Interviewer: A lone tyrosine stands out among the aliphatic and polar side chains of this helical site on the ribosomal-protein-alanine acetyltransferase of Lactobacillus iners.

The target sequence: MTFNPIKVKINGLQYYLRKADSSDLVNILDLQYQLCPRPLCWNIKYLTTEITNPENIYLVLYCRQQLAAVLGLKMSSDEGHIAFIGVKLEYQFQGIGTLLLQQAITLVQNNYVDKITLEVNVKNVHAQRIYRKMGFIPDSIRKNYYATLQEDAINMVLKL

The starting 63-residue minibinder: GPYYKLEVSPDLVVFWGDDNEIEIAYRDGKAWKDLAEVRFDEPTDRASAREAALRLYRERILR

This is the structural model for those sequences.
Amino acid sequence: MTFNPIKVKINGLQYYLRKADSSDLVNILDLQYQLCPRPLCWNIKYLTTEITNPENIYLVLYCRQQLAAVLGLKMSSDEGHIAFIGVKLEYQFQGIGTLLLQQAITLVQNNYVDKITLEVNVKNVHAQRIYRKMGFIPDSIRKNYYATLQEDAINMVLKL
Amino acid sequence: GPYYKLEVSPDLVVFWGDDNEIEIAYRDGKAWKDLAEVRFDEPTDRASAREAALRLYRERILR
Repeated sequence: MTFNPIKVKINGLQYYLRKADSSDLVNILDLQYQLCPRPLCWNIKYLTTEITNPENIYLVLYCRQQLAAVLGLKMSSDEGHIAFIGVKLEYQFQGIGTLLLQQAITLVQNNYVDKITLEVNVKNVHAQRIYRKMGFIPDSIRKNYYATLQEDAINMVLKL
Repeated sequence: GPYYKLEVSPDLVVFWGDDNEIEIAYRDGKAWKDLAEVRFDEPTDRASAREAALRLYRERILR
């Protein structure tokens, strides 16, 4: 999948949104490790496979050469799946998550796919609220999805 | 273990999978590439991880 890079200003700062490549691997892993418990973090081999898969698209948002956020989207014939969405702690609460979700919606619509799915921890009330405001609806509970934490995930769906 | 990442050099980085397992990446030009996964019998510390990464980089990349 392709993506035309976008320059955007957020709270007076310039951001650059583009398709990820292998130069971003370490930065993406570092961001994921900041946001996720260590047992749930991806390894280099897995992330390499994800980024290089032509049916996937990973987007990276940079501010002054610092990675601020990542979105990973996996496309199939019948759904777009958000494999990861994360915003570094120092960049949170500025609408960046919503910006990335809107890009995912546009990408899925442009590929004539009629739904987007994601999983979210049942304890992550803040992210759930953002997803609901964007029209995502709970679909099912995945028991013990985060096995090392013994925590459940909510599978959420946005129909387009 | 107590560590998630160790920057051995600008071109050589270690990530911990769990207390006993590390994954090593190296930079070739702009691209990061997988070098190795190493599992230890005991939880590994920074010194052991650095030594393993430098050894494998020398053996497989530098020769």

How do they meet?

Designer: All structures and binding effects here are computed, with nothing measured. The binder's strands cover the target's hydrophobic Leu25, Val26, Leu29 and Ile44. Nearby, binder residues reach the target's Tyr33 and form salt bridges with its Asp30 and Arg38.

Interviewer: What happens with lysine in place of the binder's Tyr4, serine in place of Lys5 and glutamate in place of Trp16?

Designer: That variant is far inferior by the score. In the parent sequence, loop residue Tyr4 touches the target's Tyr33 and hydrogen-bonds to Asp30, which also pairs with Lys5 on strand 1. No reliable pose remains, perhaps because both partners of Asp30 change.

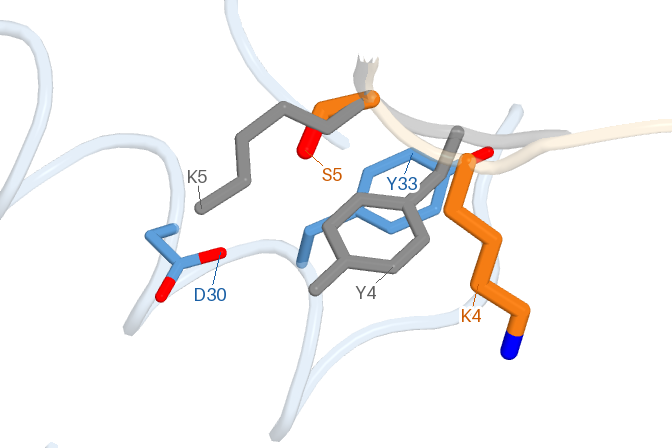
Lysine at 4 and serine at 5, overlaid on the parent pose near Asp30 and Tyr33, with old side chains gray, new ones orange and target residues blue. Each close-up shows one of several predicted models, with close polar atoms joined by dashes; the text goes by what most predictions agree on, which may be fewer bonds.

Interviewer: And phenylalanine in place of Tyr4, tyrosine in place of Trp16 and tryptophan in place of Ala25?

Designer: Far inferior, with no dependable placement. Phenylalanine lacks Tyr4's hydroxyl, and tryptophan may crowd strand 3, where Ala25 meets the target's Ile44.

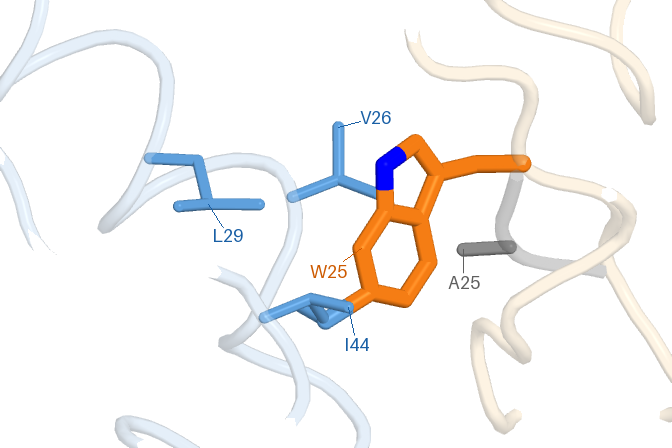
Tryptophan at 25 near the target's Val26, Leu29 and Ile44.

Interviewer: Proline in place of Ala25, alone?

Designer: The score is about level, so the parent sequence stays. Compact, nonpolar proline keeps the target's Ile44 and adds Val26. Meanwhile the binder's Tyr3 gains contacts with Asp30 and Tyr33 as Tyr4 and Lys5 lose some, possibly an even trade.

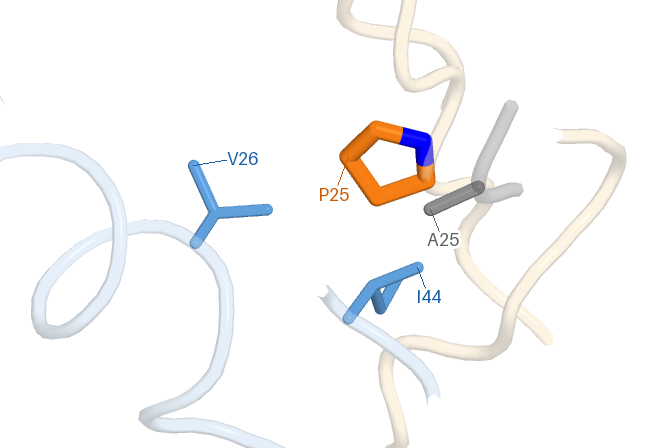
Proline at 25 with the target's Val26 and Ile44.

Interviewer: What about valine in place of Ile24, tyrosine in place of Trp32 and asparagine in place of Asp34?

Designer: It is inferior by the score. Trp32, on strand 4, makes a backbone hydrogen bond with the target's Ser22 and covers Ser23, Leu25 and Val26, while the other two only graze the target. The pose becomes uncertain; a smaller ring may cover too little.

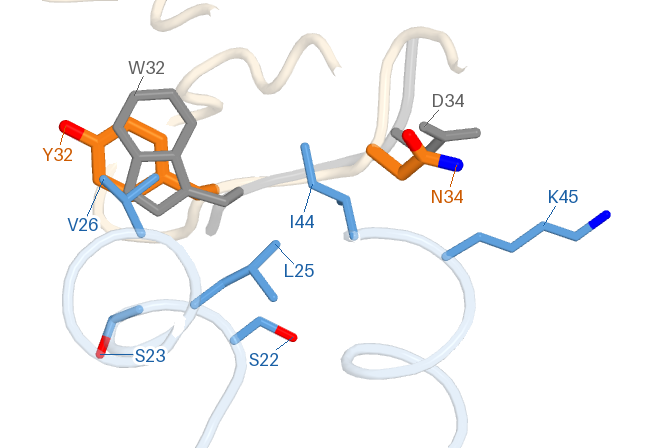
Tyrosine at 32 and asparagine at 34 near the target's Leu25, Val26 and Lys45.

Interviewer: Valine in place of Phe15, with leucine in place of Glu23?

Designer: The pair proves far inferior and has no clear pose. Phe15, on strand 2, spans the target's Val26, Leu29 and Ile44, probably too much for valine. Leucine also cannot reproduce the hydrogen bond from Glu23, on strand 3, to Ile44's backbone.

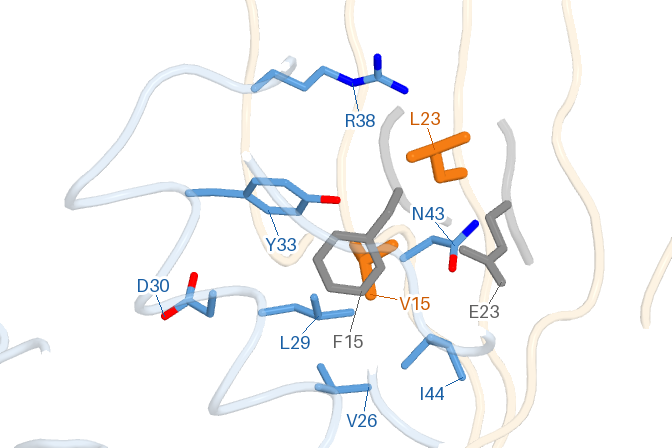
Valine at 15 and leucine at 23 near the target's Val26, Leu29 and Ile44.

Interviewer: Aspartate in place of Glu23, arginine in place of Ala25 and proline in place of Glu37?

Designer: By the score, far inferior. No convincing complex forms. Arginine brings bulk and charge to the target's hydrophobic Ile44, and proline may disturb strand 4.

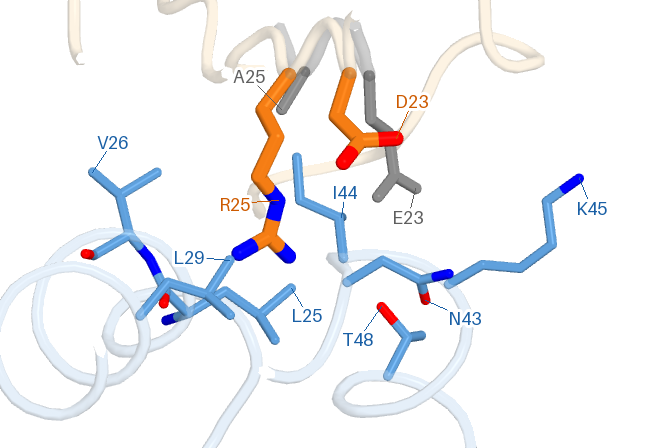
Aspartate at 23 and arginine at 25, overlaid on the parent pose near the target's Ile44.

Interviewer: Lysine in place of Glu23 and glutamate in place of Ala25?

Designer: Also far inferior, with the docking unresolved. Both original residues rest on the target's Ile44, and burying a charge at 25 could be costly, whatever its sign.

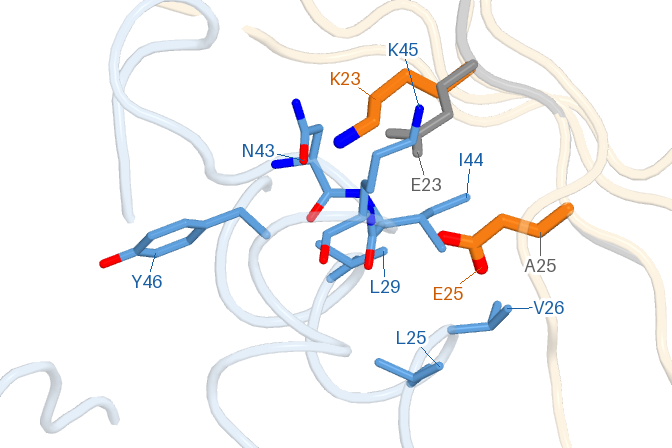
Lysine at 23 and glutamate at 25, overlaid on the parent pose near the target's Ile44 and Lys45.

Interviewer: Phenylalanine in place of Glu23 and isoleucine in place of Trp32?

Designer: This scores as far inferior and yields no trustworthy pose. Both newcomers are hydrophobic, but isoleucine may lack the breadth to cover the target's Leu25 and Val26.

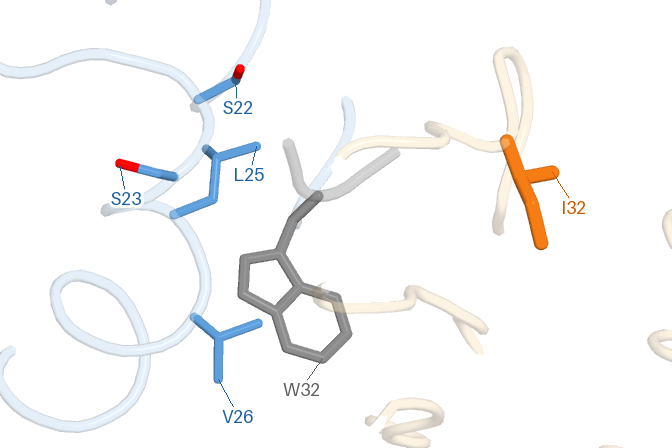
Isoleucine at 32, overlaid on the parent pose near the target's Leu25 and Val26.

Interviewer: Serine in place of Lys5, aspartate in place of Lys30 and proline in place of Glu37?

Designer: Far inferior again, without a settled pose. The binder's Lys30 and Glu37 hardly reach the target, so losing Lys5's salt bridge to the target's Asp30 is one suspect, and proline in a strand another.

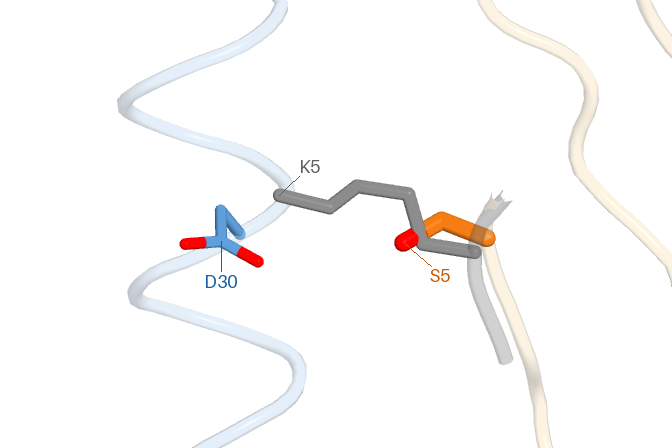
Serine at 5, overlaid on the parent pose near the target's Asp30.

Interviewer: Arginine in place of Asp34?

Designer: It is far superior by the score and becomes the parent sequence. On strand 4, aspartate only brushes the target's Ile44 and Lys45, whereas arginine lies against Lys45. Both are positive, so reach and packing seem likelier reasons than charge.

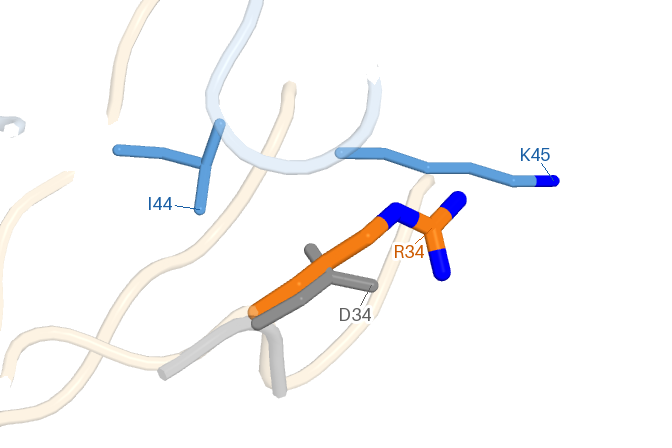
Arginine at 34 with the target's Ile44 and Lys45.

Interviewer: Aspartate in place of Glu23, proline in place of Ala31 and lysine in place of Arg34?

Designer: The result is far inferior, with no credible pose. Shorter aspartate may miss Glu23's hydrogen bonds, now to the backbone of the target's Ile44 and Lys45, and proline may distort strand 4. Lysine cannot be judged separately.

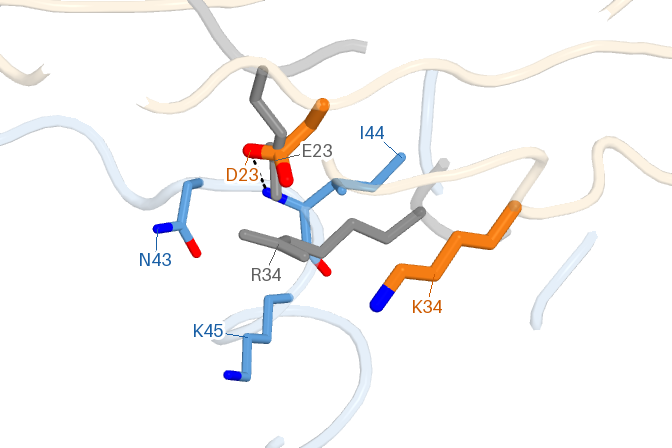
Aspartate at 23 and lysine at 34 near the target's Asn43, Ile44 and Lys45.

Interviewer: Glutamate in place of Tyr4 and threonine in place of Ala31?

Designer: The score rates it far inferior. The binder shifts: threonine meets the target's Ser22, and the binder's Tyr3 and Phe15 reach Tyr33, but glutamate scarcely touches that ring. An acid may also sit poorly near the target's Asp30.

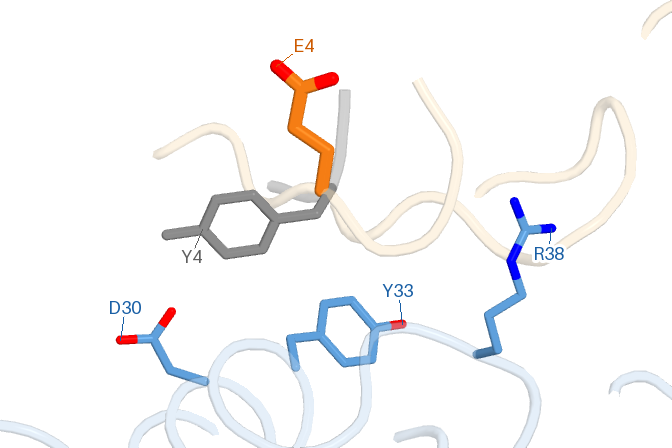
Glutamate at 4 near the target's Asp30, Tyr33 and Arg38.

Interviewer: Leucine in place of Pro2?

Designer: Far inferior by the score. Neither residue holds a steady contact from this loop, and the binder's Val13 and Phe15 even gain contacts with the target's Val26 and Tyr33. The contacts leave this unexplained.

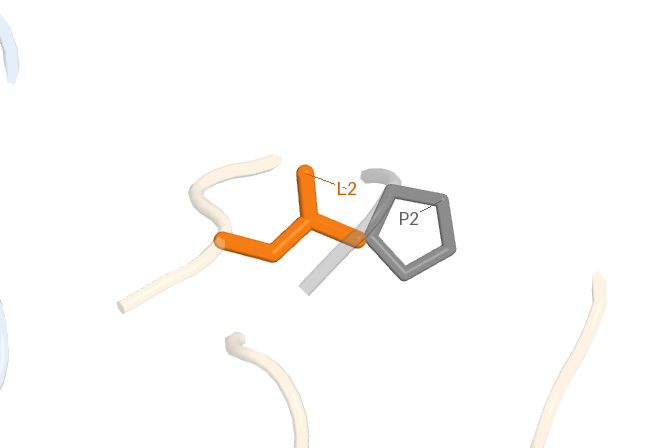
Leucine at 2, with the old binder overlaid on the new pose and no target residue close enough to draw.

Interviewer: Serine in place of Tyr4, tyrosine in place of Trp32 and aspartate in place of Arg34?

Designer: That combination is far inferior and cannot be placed reliably. It removes the ring facing the target's Tyr33, shrinks the one over Val26 and reverses the helpful change beside Lys45.

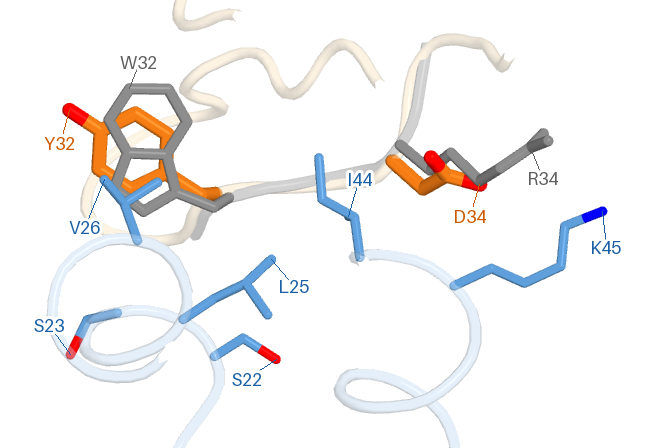
Tyrosine at 32 and aspartate at 34 near the target's Val26, Ile44 and Lys45.

Interviewer: Aspartate in place of Pro2, valine in place of Tyr4 and threonine in place of Glu23?

Designer: Far inferior, and the binding mode is unclear. Valine offers the target's Tyr33 no aromatic partner, though changing Pro2 alone can already be costly.

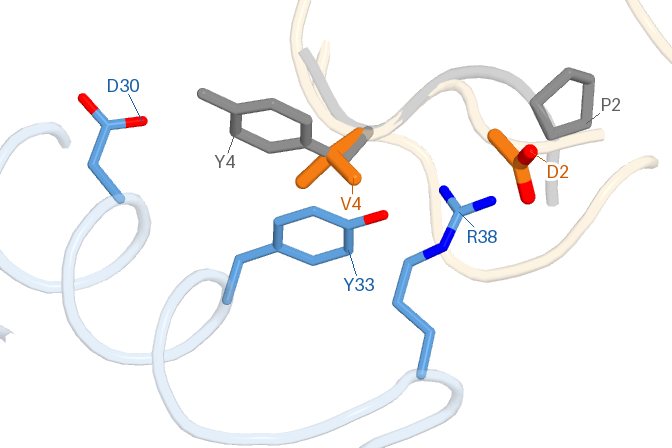
Aspartate at 2 and valine at 4, overlaid on the parent pose near the target's Asp30 and Tyr33.

Interviewer: Leucine in place of Lys5 and aspartate in place of Glu23?

Designer: By the score it is far inferior, with no firm pose. Leucine cannot form the salt bridge to the target's Asp30, and aspartate shortens the reach toward Ile44.

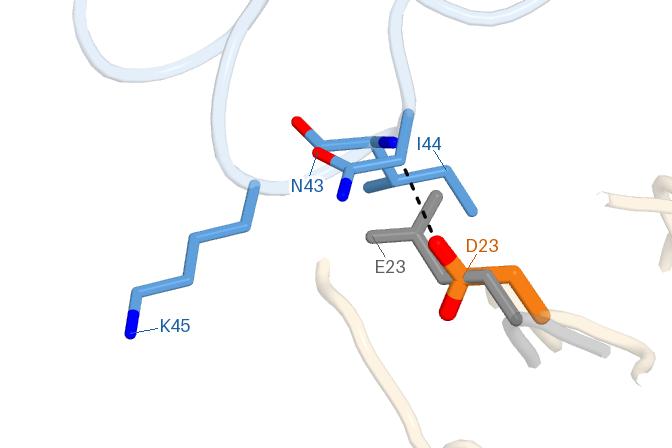
Aspartate at 23 near the target's Asn43, Ile44 and Lys45.

Interviewer: Asparagine in place of Gly1, aspartate in place of Tyr3 and proline in place of Gly17?

Designer: This variant is superior and takes over as the parent sequence. Loop positions 1 and 3 let go of the target's Arg38, while proline skims it and Tyr33. The binder's Val13 gains Val26 and Phe15 gains Tyr33, as Ala25 leaves Ile44 and Glu23 loses its bond to Lys45. Proline may stiffen its loop, but no change is isolated.

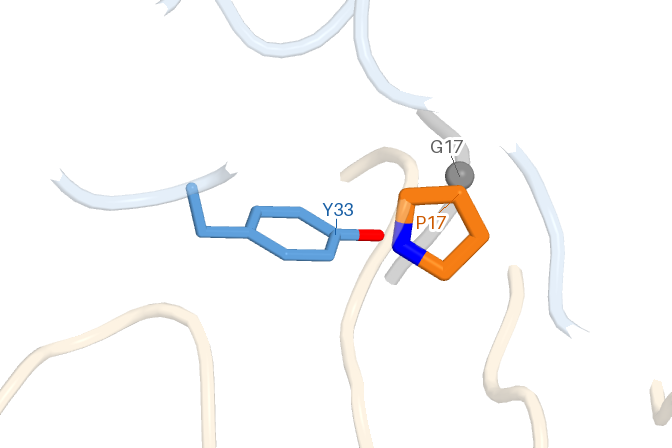
Proline at 17 near the target's Tyr33.

Interviewer: Arginine in place of Tyr4, leucine in place of Ile24 and valine in place of Ile61?

Designer: It comes out inferior. Arginine keeps the target's Tyr33 and hydrogen-bonds to Pro37's backbone, but gives up Tyr4's contacts with Asp30, which may matter more. Position 24 stays marginal, and 61, in the helix, has no steady contact.

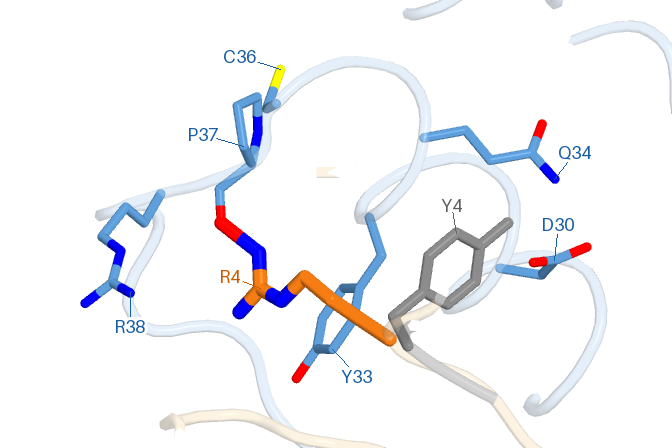
Arginine at 4 near the target's Asp30, Tyr33 and Pro37.

Interviewer: Alanine in place of Glu23 and alanine in place of the binder's Thr44?

Designer: Superior by the score, and both are kept. Ala23 gives up packing on the target's Asn43 and the hydrogen bond to Ile44, so those are dispensable here. Loop position 44 has no steady contact either way, and the contacts don't explain the gain.

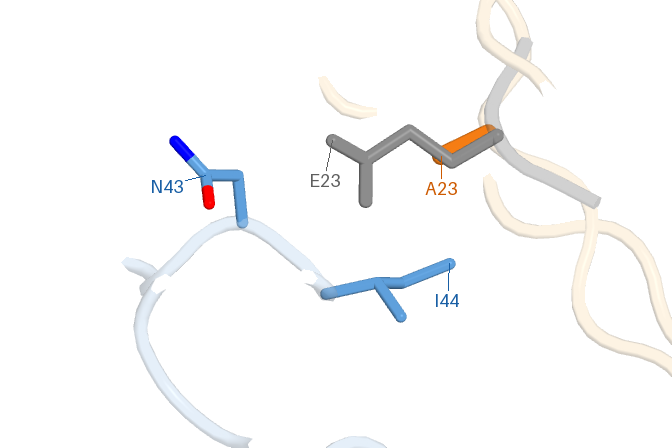
Alanine at 23 near the target's Asn43 and Ile44.

Interviewer: Which design is best overall?

Designer: That one, far superior to the start and with a confidently predicted interface. It carries Asn1, Asp3, Pro17, Ala23, Arg34 and Ala44.

Its sequence: NPDYKLEVSPDLVVFWPDDNEIAIAYRDGKAWKRLAEVRFDEPADRASAREAALRLYRERILR

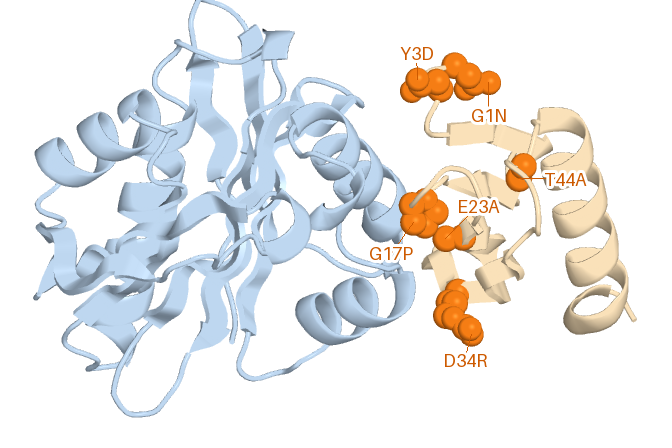
The final complex, with the target pale blue, the binder pale orange and side chains differing from the start as orange spheres.

Interviewer: What does this target want from a binder?

Designer: The predictions favor broad aromatics on its hydrophobic patch: Trp32 over the target's Leu25 and Val26, and Phe15 across Val26, Leu29 and Tyr33, with Val13 alongside. They favor Tyr4 and Lys5 around the target's Asp30, and Asp19 and Trp16's backbone at Arg38. Much of that rests on contacts and combined changes. The clearest single gain is long-reaching Arg34, which ends up against the target's Ile44. Position 23 can be small. The predictions argue against bulk or charge at 25, smaller side chains at 15 and 32, losing the partners of Asp30, and replacing Pro2.